User: What surface does this 79-residue minibinder cover on L-2-amino-thiazoline-4-carboxylic acid hydrolase from Eubacteriales?

Target: MNHNKILKKSSMNYILYQGQLCGNKELIRKTERRLGELIEKHDLSNKKMAVHMKKAILPSIAVYKEMLEFGYPREKSIEAIKESAIIANKGMASFFGFIGKMPFGYAIFRKMCPMAIKNSFCEPGWNMKWISNNSKTMEFHAKSCLYVDIMKQENCLELVPIFCQVDDYMYGNMKNIIWDRKKTLGYGDKVCDFRFFKRS

Starting binder: EEEEEEEEEEEDEDDEEKSEKKFKKLFKSAEELYEVLKKKGGLSKSLLEKIEKVIDNVDPDNDDIIEEFLSRVKALMNL

A model of the two together, with the target as the first chain:
């Protein structure tokens, strides 16, 4: 398995190869080794869950743990990893921004979300419960989250808010759709409440 | 076996590549539609209601639901 290839395609590409850690060959090599260990340790047999694990979860853990081993301060490490994760999602954020700029954007968004959840956020990775999906409001709750589960297993729960903040980045710039999440599992709440409203 | 692992790895990359190509098409279509809306200064209330009705009638179990939305909207706007 070429773990260097997985790492290069991951959300940690920026921090490792363009950003703060660029040129630190020893750290990059150790991060690649740790990513391989994480991949062997965790169950990647579910293809939909494996996309999240290879793209975001395991690479961010590997980078974080190696940054700490190299003496980087915890808070600075988290901020740098967040920056890389946000950059990796710029394309998707731009797409949602265009959908949200359209007067009918909410109608598209609320019809696409159930399929997107089914195709990308499957059980047992997420326990999703629909609350409402109508012409004015769309709300669903995640009672569990793969990011939380894996990061808890790796004693890295402090990384989870990074990906909650990526959601804020992706959904927070939709002109005609209000993103109003009040609770997150990453901050210790009992659910993530994904709440979207058609802007009048 | 290693061949099976390599095939699994390549299959994951193929799925990622396929998804990326689909995303690029959707992004281009959305961008084009947005630019047309910007030039027209928006939509009349009557046309907007027609567009929203068409969107609401799209089969939610369609795997290409976003592409279908954009295509139907473009057709209503004569694009």
């Amino acid at each position: 398995m070429n773990h260097n290839k997985i790492l290069k395609k991951s959300s940690m590409n920026y921090i490792l190869y363009q950003g703060q850690l660029c040129g630190n060959k020893e750290l990059i090599r150790k991060t690649e080794r740790r990513l391989g260990e994480l991949i062997e340790k965790h169950d990647l047999s579910n293809k939909k869950m494996a996309v999240h694990m290879k793209k975001a979860i395991l690479p961010s853990i590997a980078v974080y743990k190696e940054m700490l081993e190299f003496g980087y301060p915890r808070e600075k490490s988290i901020e740098a990893i967040k920056e890389s994760a946000i950059i990796a999602n710029k394309g998707m954020a731009s797409f949602f921004g265009f959908i949200g700029k359209m007067p009918f954007g909410y109608a598209i968004f609320r019809k696409m979300c159930p399929m997107a959840i089914k195709n990308s956020f499957c059980e047992p990775g997420w326990n999703m419960k629909w609350i409402s999906n109508n012409s004015k409001t769309m709300e669903f709750h995640a009672k569990s989250c793969l990011y939380v589960d894996i990061m808890k297993q790796e004693n890295c729960l402090e990384l989870v808010p990074i990906f909650c903040q990526v959601d804020d980045y992706m959904y927070g710039n939709m002109k005609n759709i209000i993103w109003d999440r009040k609770k997150t599992l990453g901050y210790g709440d009992k659910v993530c409440d994904f709440r979207f409203f058609k802007r009048s | 076996e290693e061949e099976e692992e390599e095939e699994e790895e390549e299959e994951d990359e193929d799925d990622e590549e396929k998804s990326e190509k689909k995303f690029k098409k959707l992004f281009k279509s959305a961008e084009e539609l947005y630019e047309v809306l910007k030039k027209k200064g928006g939509l009349s209330k009557s046309l907007l209601e027609k567009i929203e009705k068409v969107i609401d009638n799209v089969d939610p179990d369609n795997d290409d639901i976003i592409e279908e939305f954009l295509s139907r909207v473009k057709a209503l706007m004569n694009l």

Model: Its three helices cover a mostly helical, largely hydrophobic patch from target Gly91 to Met115, bordered by lysines. Every structure and every shift in binding described here is a computational estimate, not a measurement.

User: The first step is D15E/K22I/Y34N. Of these binder residues, only Tyr34 steadily touches the target, at Phe98 and Lys101. True or false: this variant would outperform the start.

Model: False, it is predicted to underperform. Asn34 keeps target Phe98 but loses Lys101, and binder Ala30 and Ile66 lose target Phe95. Thinner packing may explain it, though no single change can be blamed.

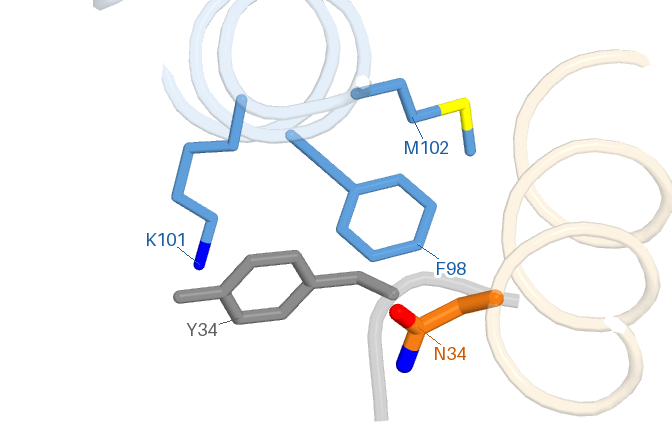
Y34N beside target Phe98, Lys101 and Met102, with the old side chain gray, the new one orange and target residues blue. Here and below, any dashes link polar atoms that lie close in one sampled model; the text counts only contacts that most of the models share.

User: In E8Q/E13A/Y34N/F69R, Tyr34 changes again, Glu8 has no steady partner, Glu13 pairs with target Lys5 and Lys9, and Phe69 meets target Ile108 and Lys111. Is it predicted to bind better, and so worth synthesizing?

Model: No, predicted binding is far worse, with no reliable placement. Removing salt bridges while putting charge beside a hydrophobic surface is a plausible cause.

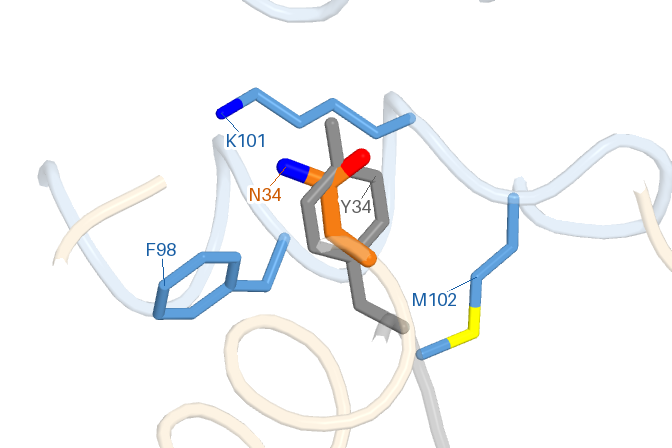
Y34N overlaid on the earlier pose, near target Phe98, Lys101 and Met102.

User: I'm worried F23S/E52I/N62I/I66Y might wreck binding. Phe23 covers target Gly91, Met92 and Phe95, Glu52 pairs with Lys198, Asn62 grazes Met115, and Ile66 meets Phe95 and Met112. Should I be?

Model: Yes, binding is predicted to worsen sharply, and the pose is uncertain. Among other possibilities, small, polar serine may be unable to replace the ring's packing.

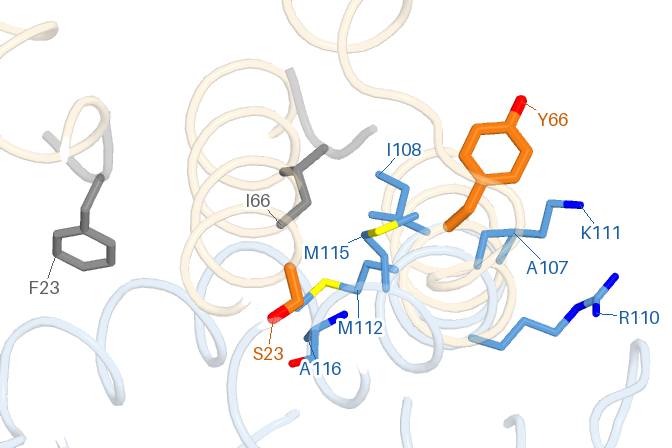
I66Y and F23S overlaid on the earlier pose, with target Ile108, Lys111, Met112 and Met115.

User: Is the target predicted to be bound less tightly after D12S/L43Y/N62G/D63K? Asp12 pairs with target Lys54, Leu43 rests on Pro103 and Phe104, and binder Asn62 and Asp63 skim Met115.

Model: Yes, much less tightly in the prediction. No dependable contacts emerge, but a lost salt bridge or a crowded loop could contribute.

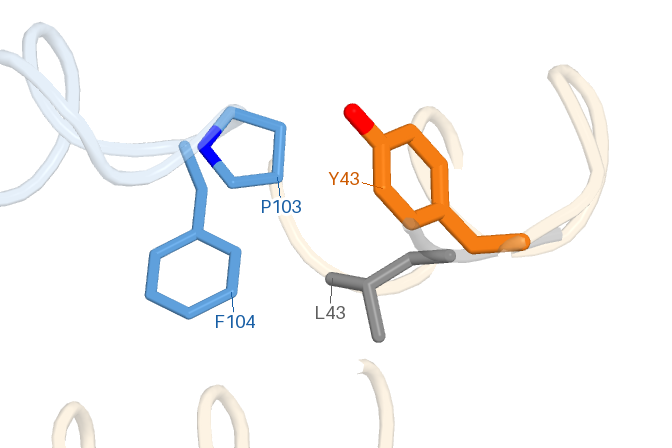
L43Y beside target Pro103 and Phe104.

User: Does E13L/Y34N/D61E/I65L improve or worsen predicted binding? Besides Glu13 and Tyr34, it replaces Asp61, which grazes target Met115, and Ile65, which touches target Met112.

Model: It worsens predicted binding. Glu61 gains a salt bridge to target Lys118, but Leu13 and Leu65 make no steady contact, and Asn34 misses target Lys101. Those losses probably outweigh the gain.

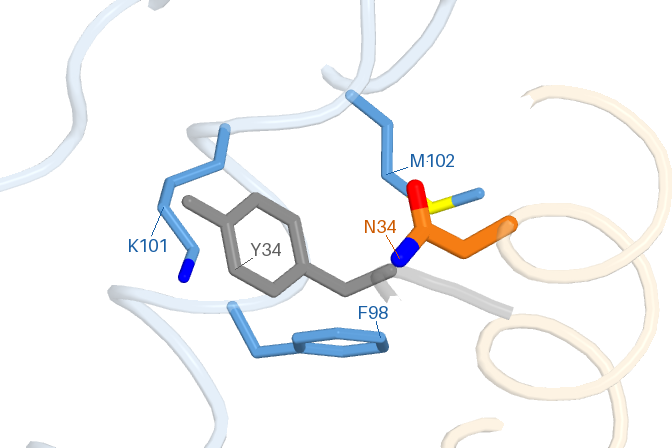
Y34N with target Phe98, Lys101 and Met102.

User: How's binding affected by L48M/I51V/F69L? Leu48 lies against target Pro103 and Phe104, Ile51 against Phe104, and Phe69 against Ile108 and Lys111.

Model: Positively, by a large predicted margin, so this becomes the working design. Met48 and Val51 keep their partners, while Leu69 trades target Ile108 for Met112. Target Lys111 gains packing from binder Ile55 and a backbone hydrogen bond with binder Val58. Smaller side chains may let the helices settle better, but the three changes share the credit.

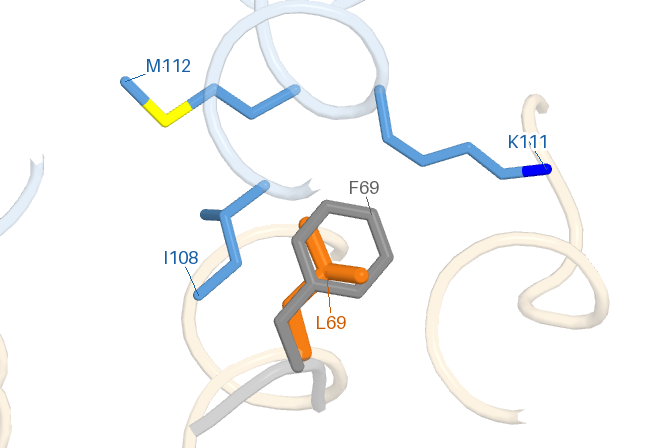
F69L among target Ile108, Lys111 and Met112.

User: Next is D15E/E16D/Y34N/E52Y. Asp15 has no steady partner, Glu16 pairs with target Lys9 and Lys55, Tyr34 touches Phe98 and Lys101, and Glu52 pairs with Lys198. True or false: this would outperform the working design.

Model: True, it is predicted to bind better, and all four changes carry forward. Tyr52 lies against target Phe104 and Ala107, and Asn34 now hydrogen-bonds to the backbone of target Phe98. Asp16 only brushes its lysines, and Glu15 stays free. The new packing and hydrogen bond may more than repay the lost salt bridges.

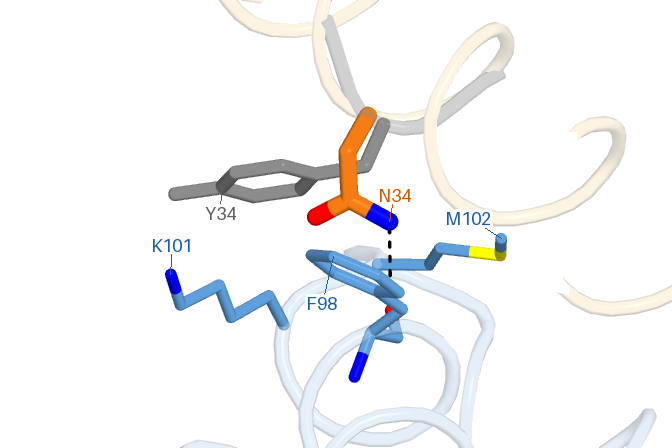
Y34N next to target Phe98, Lys101 and Met102.

User: Judging by predicted binding, is A30G/E31A/D56F/D63P worth making? Ala30 touches target Phe95 and Phe98, Glu31 touches Phe98, Asp56 has a backbone hydrogen bond with Lys111, and Asp63 skims Met115 and Asn119.

Model: No, it is expected to bind far worse, and its position is unresolved. Glycine may loosen the first helix, and proline may strain the loop.

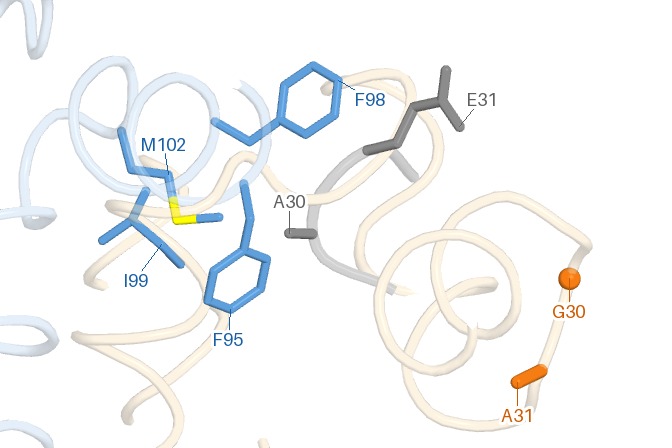
A30G and E31A overlaid on the earlier pose, near target Phe95, Phe98, Ile99 and Met102.

User: Should I worry about E13H/F23Y/F27R/V51I? Glu13 pairs with target Lys5, Phe23 covers Gly91, Met92 and Phe95, Phe27 covers Ser94, Phe95 and Phe98, and Val51 meets Phe104.

Model: Yes, predicted binding drops steeply, leaving no trustworthy pose. Charged arginine facing the target's aromatic rings is one suspect among four.

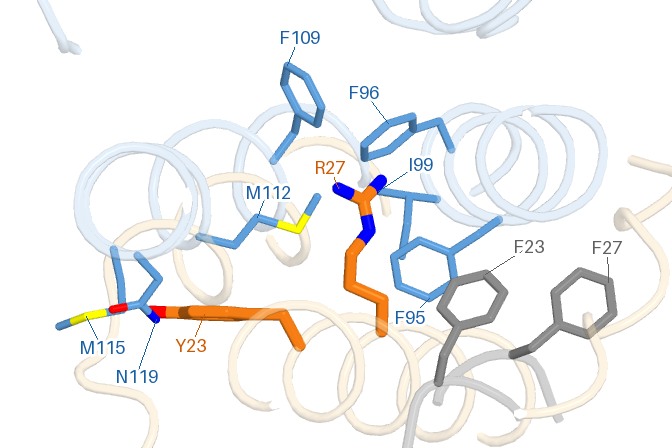
F27R and F23Y overlaid on the earlier pose, with target Phe95, Phe96, Ile99 and Met112.

User: Is the target expected to be held less tightly after N34D/Y52N/D61Y/L69F? Asn34 bonds to target Phe98, Tyr52 covers Phe104 and Ala107, Asp61 grazes Met115, and Leu69 meets Lys111 and Met112.

Model: Yes, far less tightly by prediction, with no settled arrangement. Three residues from the successful steps go at once, probably taking their packing and hydrogen bonding with them.

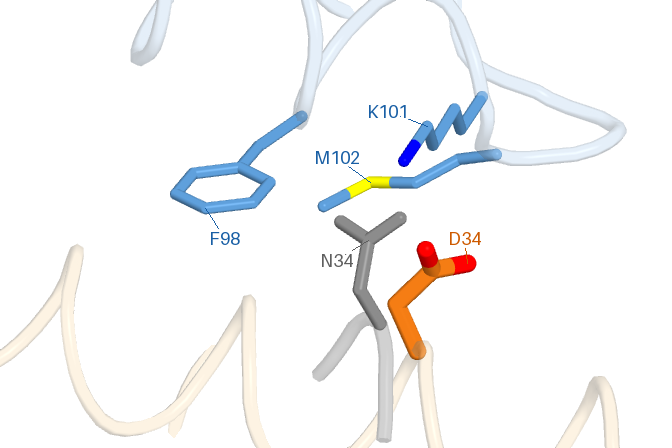
N34D overlaid on the earlier pose, near target Phe98, Lys101 and Met102.

User: Can you tell me whether P60L/D61E/I65L improves or worsens modelled binding? Pro60 and Asp61 skim target Met115, while Ile65 contacts target Lys111, Met112 and Met115.

Model: It greatly worsens computed binding. Leu60 reaches target Lys111 and Glu61 pairs with Lys118, but Leu65 loses Met115. Binder Asn34 also loses its hydrogen bond, and binder Leu37 and Leu69 each lose a partner. Replacing rigid proline or reshaping residue 65 may shift the whole fit.

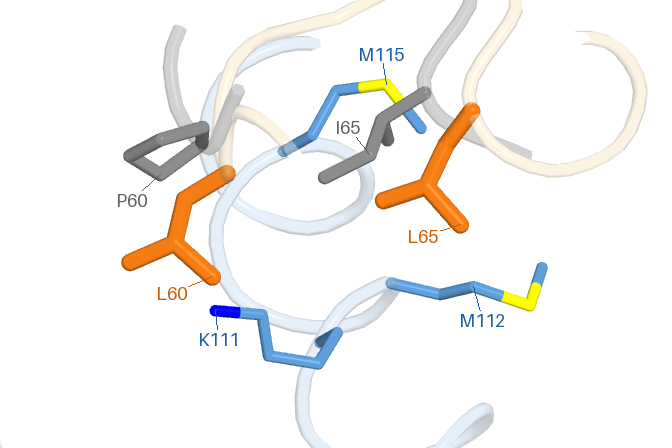
I65L and P60L beside target Lys111, Met112 and Met115.

User: How's binding affected by F23A/E31D/L43K/I65V? Phe23 sits on target Gly91, Met92 and Phe95, Glu31 on Phe98, Leu43 on Phe104, and Ile65 on Lys111, Met112 and Met115.

Model: Very negatively, the prediction says, and the binder cannot be placed reliably. Trimming hydrophobic side chains and adding charge near target Phe104 likely undermines several contacts together.

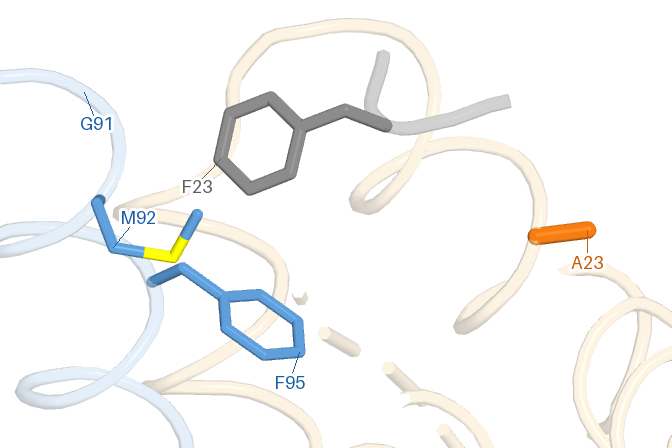
F23A overlaid on the earlier pose, near target Gly91, Met92 and Phe95.

User: F23H/M48E/I55V replaces Phe23 again, plus Met48, on target Pro103 and Phe104, and Ile55, on target Phe104, Ala107, Ile108 and Lys111. True or false: it would beat the working design.

Model: False, it is predicted to fall far short, without a clear pose. Histidine and glutamate are probably too polar here, and valine may underfill its space.

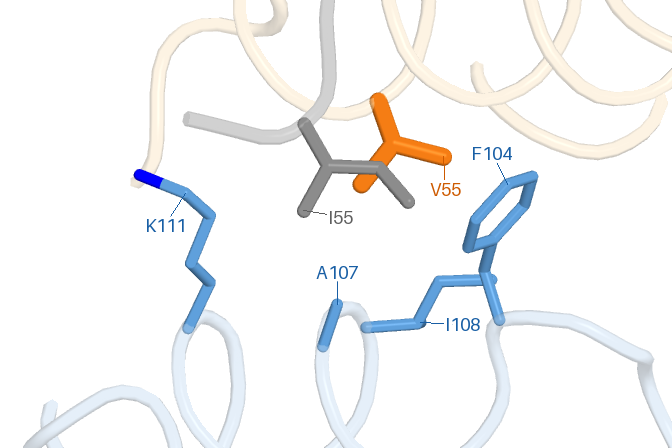
I55V among target Phe104, Ala107, Ile108 and Lys111.

User: Is E9D/D16N/D61E/L69F worth synthesizing? Glu9 hydrogen-bonds to the backbone of target Asn2, Asp16 brushes Lys9 and Lys55, Asp61 grazes Met115, and Leu69 meets Lys111 and Met112.

Model: No, modelled binding is far weaker, and there are no reliable contacts to explain why. Phenylalanine's second return at binder position 69 hints that its ring fits poorly, though it never changes alone.

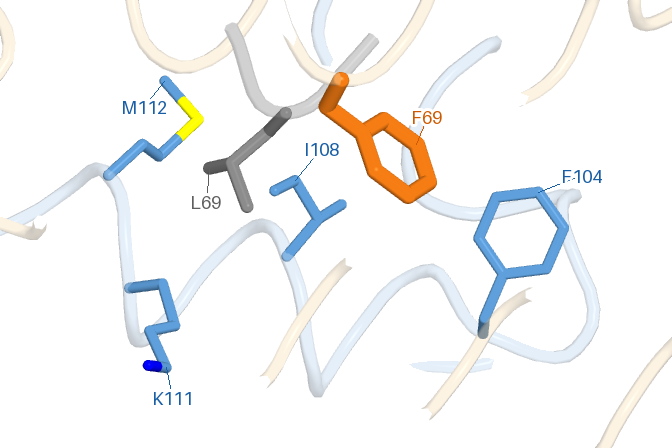
L69F with target Phe104, Ile108, Lys111 and Met112.

User: I'm worried about Y52V/N62S/L69M. Tyr52 covers target Phe104 and Ala107, Asn62 skims Met115, and Leu69 touches Lys111 and Met112. Should I be?

Model: Yes, binding is predicted to worsen. Val52 keeps target Ala107 but loses Phe104, Ser62 still skims Met115, and Met69 adds Ile108. Losing the aromatic contact may cost more than the new contacts return.

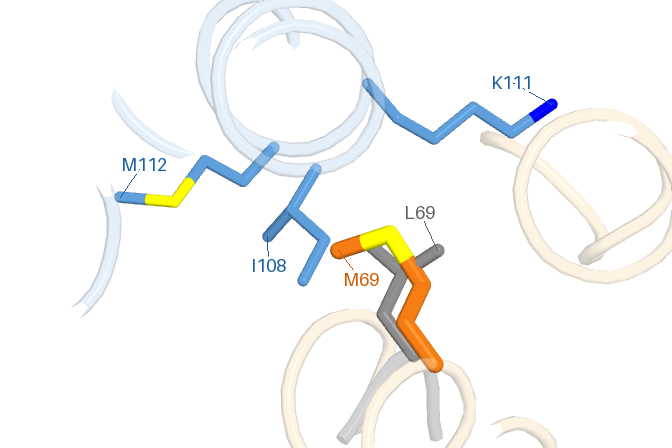
L69M beside target Ile108, Lys111 and Met112.

User: Which design comes out best?

Model: The one carrying D15E/E16D/Y34N/L48M/I51V/E52Y/F69L, which has a confidently modelled interface and is predicted to bind far better than the start.

Its sequence: EEEEEEEEEEEDEDEDEKSEKKFKKLFKSAEELNEVLKKKGGLSKSLMEKVYKVIDNVDPDNDDIIEELLSRVKALMNL

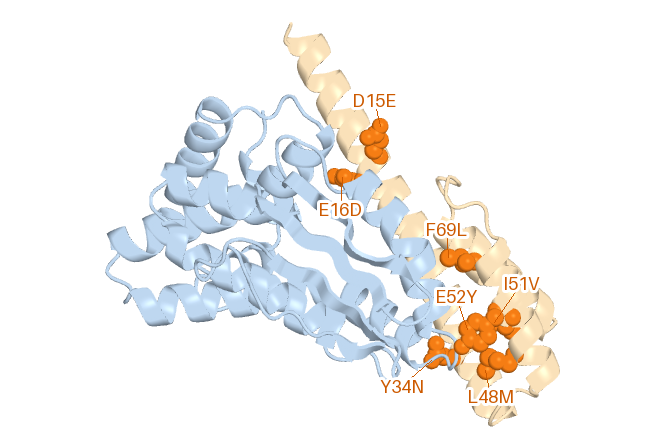
The whole final complex, with the target pale blue, the binder pale orange and side chains that differ from the start as orange spheres.

User: What does this target want from a binder?

Model: The predictions favor well-fitted hydrophobic cover over three areas, although grouped changes leave each position's role an inference. Target Phe95 and Phe98 take the rings of binder Phe23 and Phe27, alongside Leu26 and small Ala30. Target Phe104 is surrounded by binder Leu37, Leu43, Met48, Val51, Ile55, Val73 and aromatic Tyr52. Target Lys111 and Met112 suit aliphatic side chains, namely binder Ile65, Ile66 and Leu69.

Polar contacts complete the fit: binder Asn34 bonds to the target backbone, and acidic Asp12 and Glu13 pair with target Lys54 and Lys5. The predictions argue against small or polar residues at binder position 23, charge at 27, 43, 48 or 69, phenylalanine at 69, replacing Ile65, and glycine within the first helix.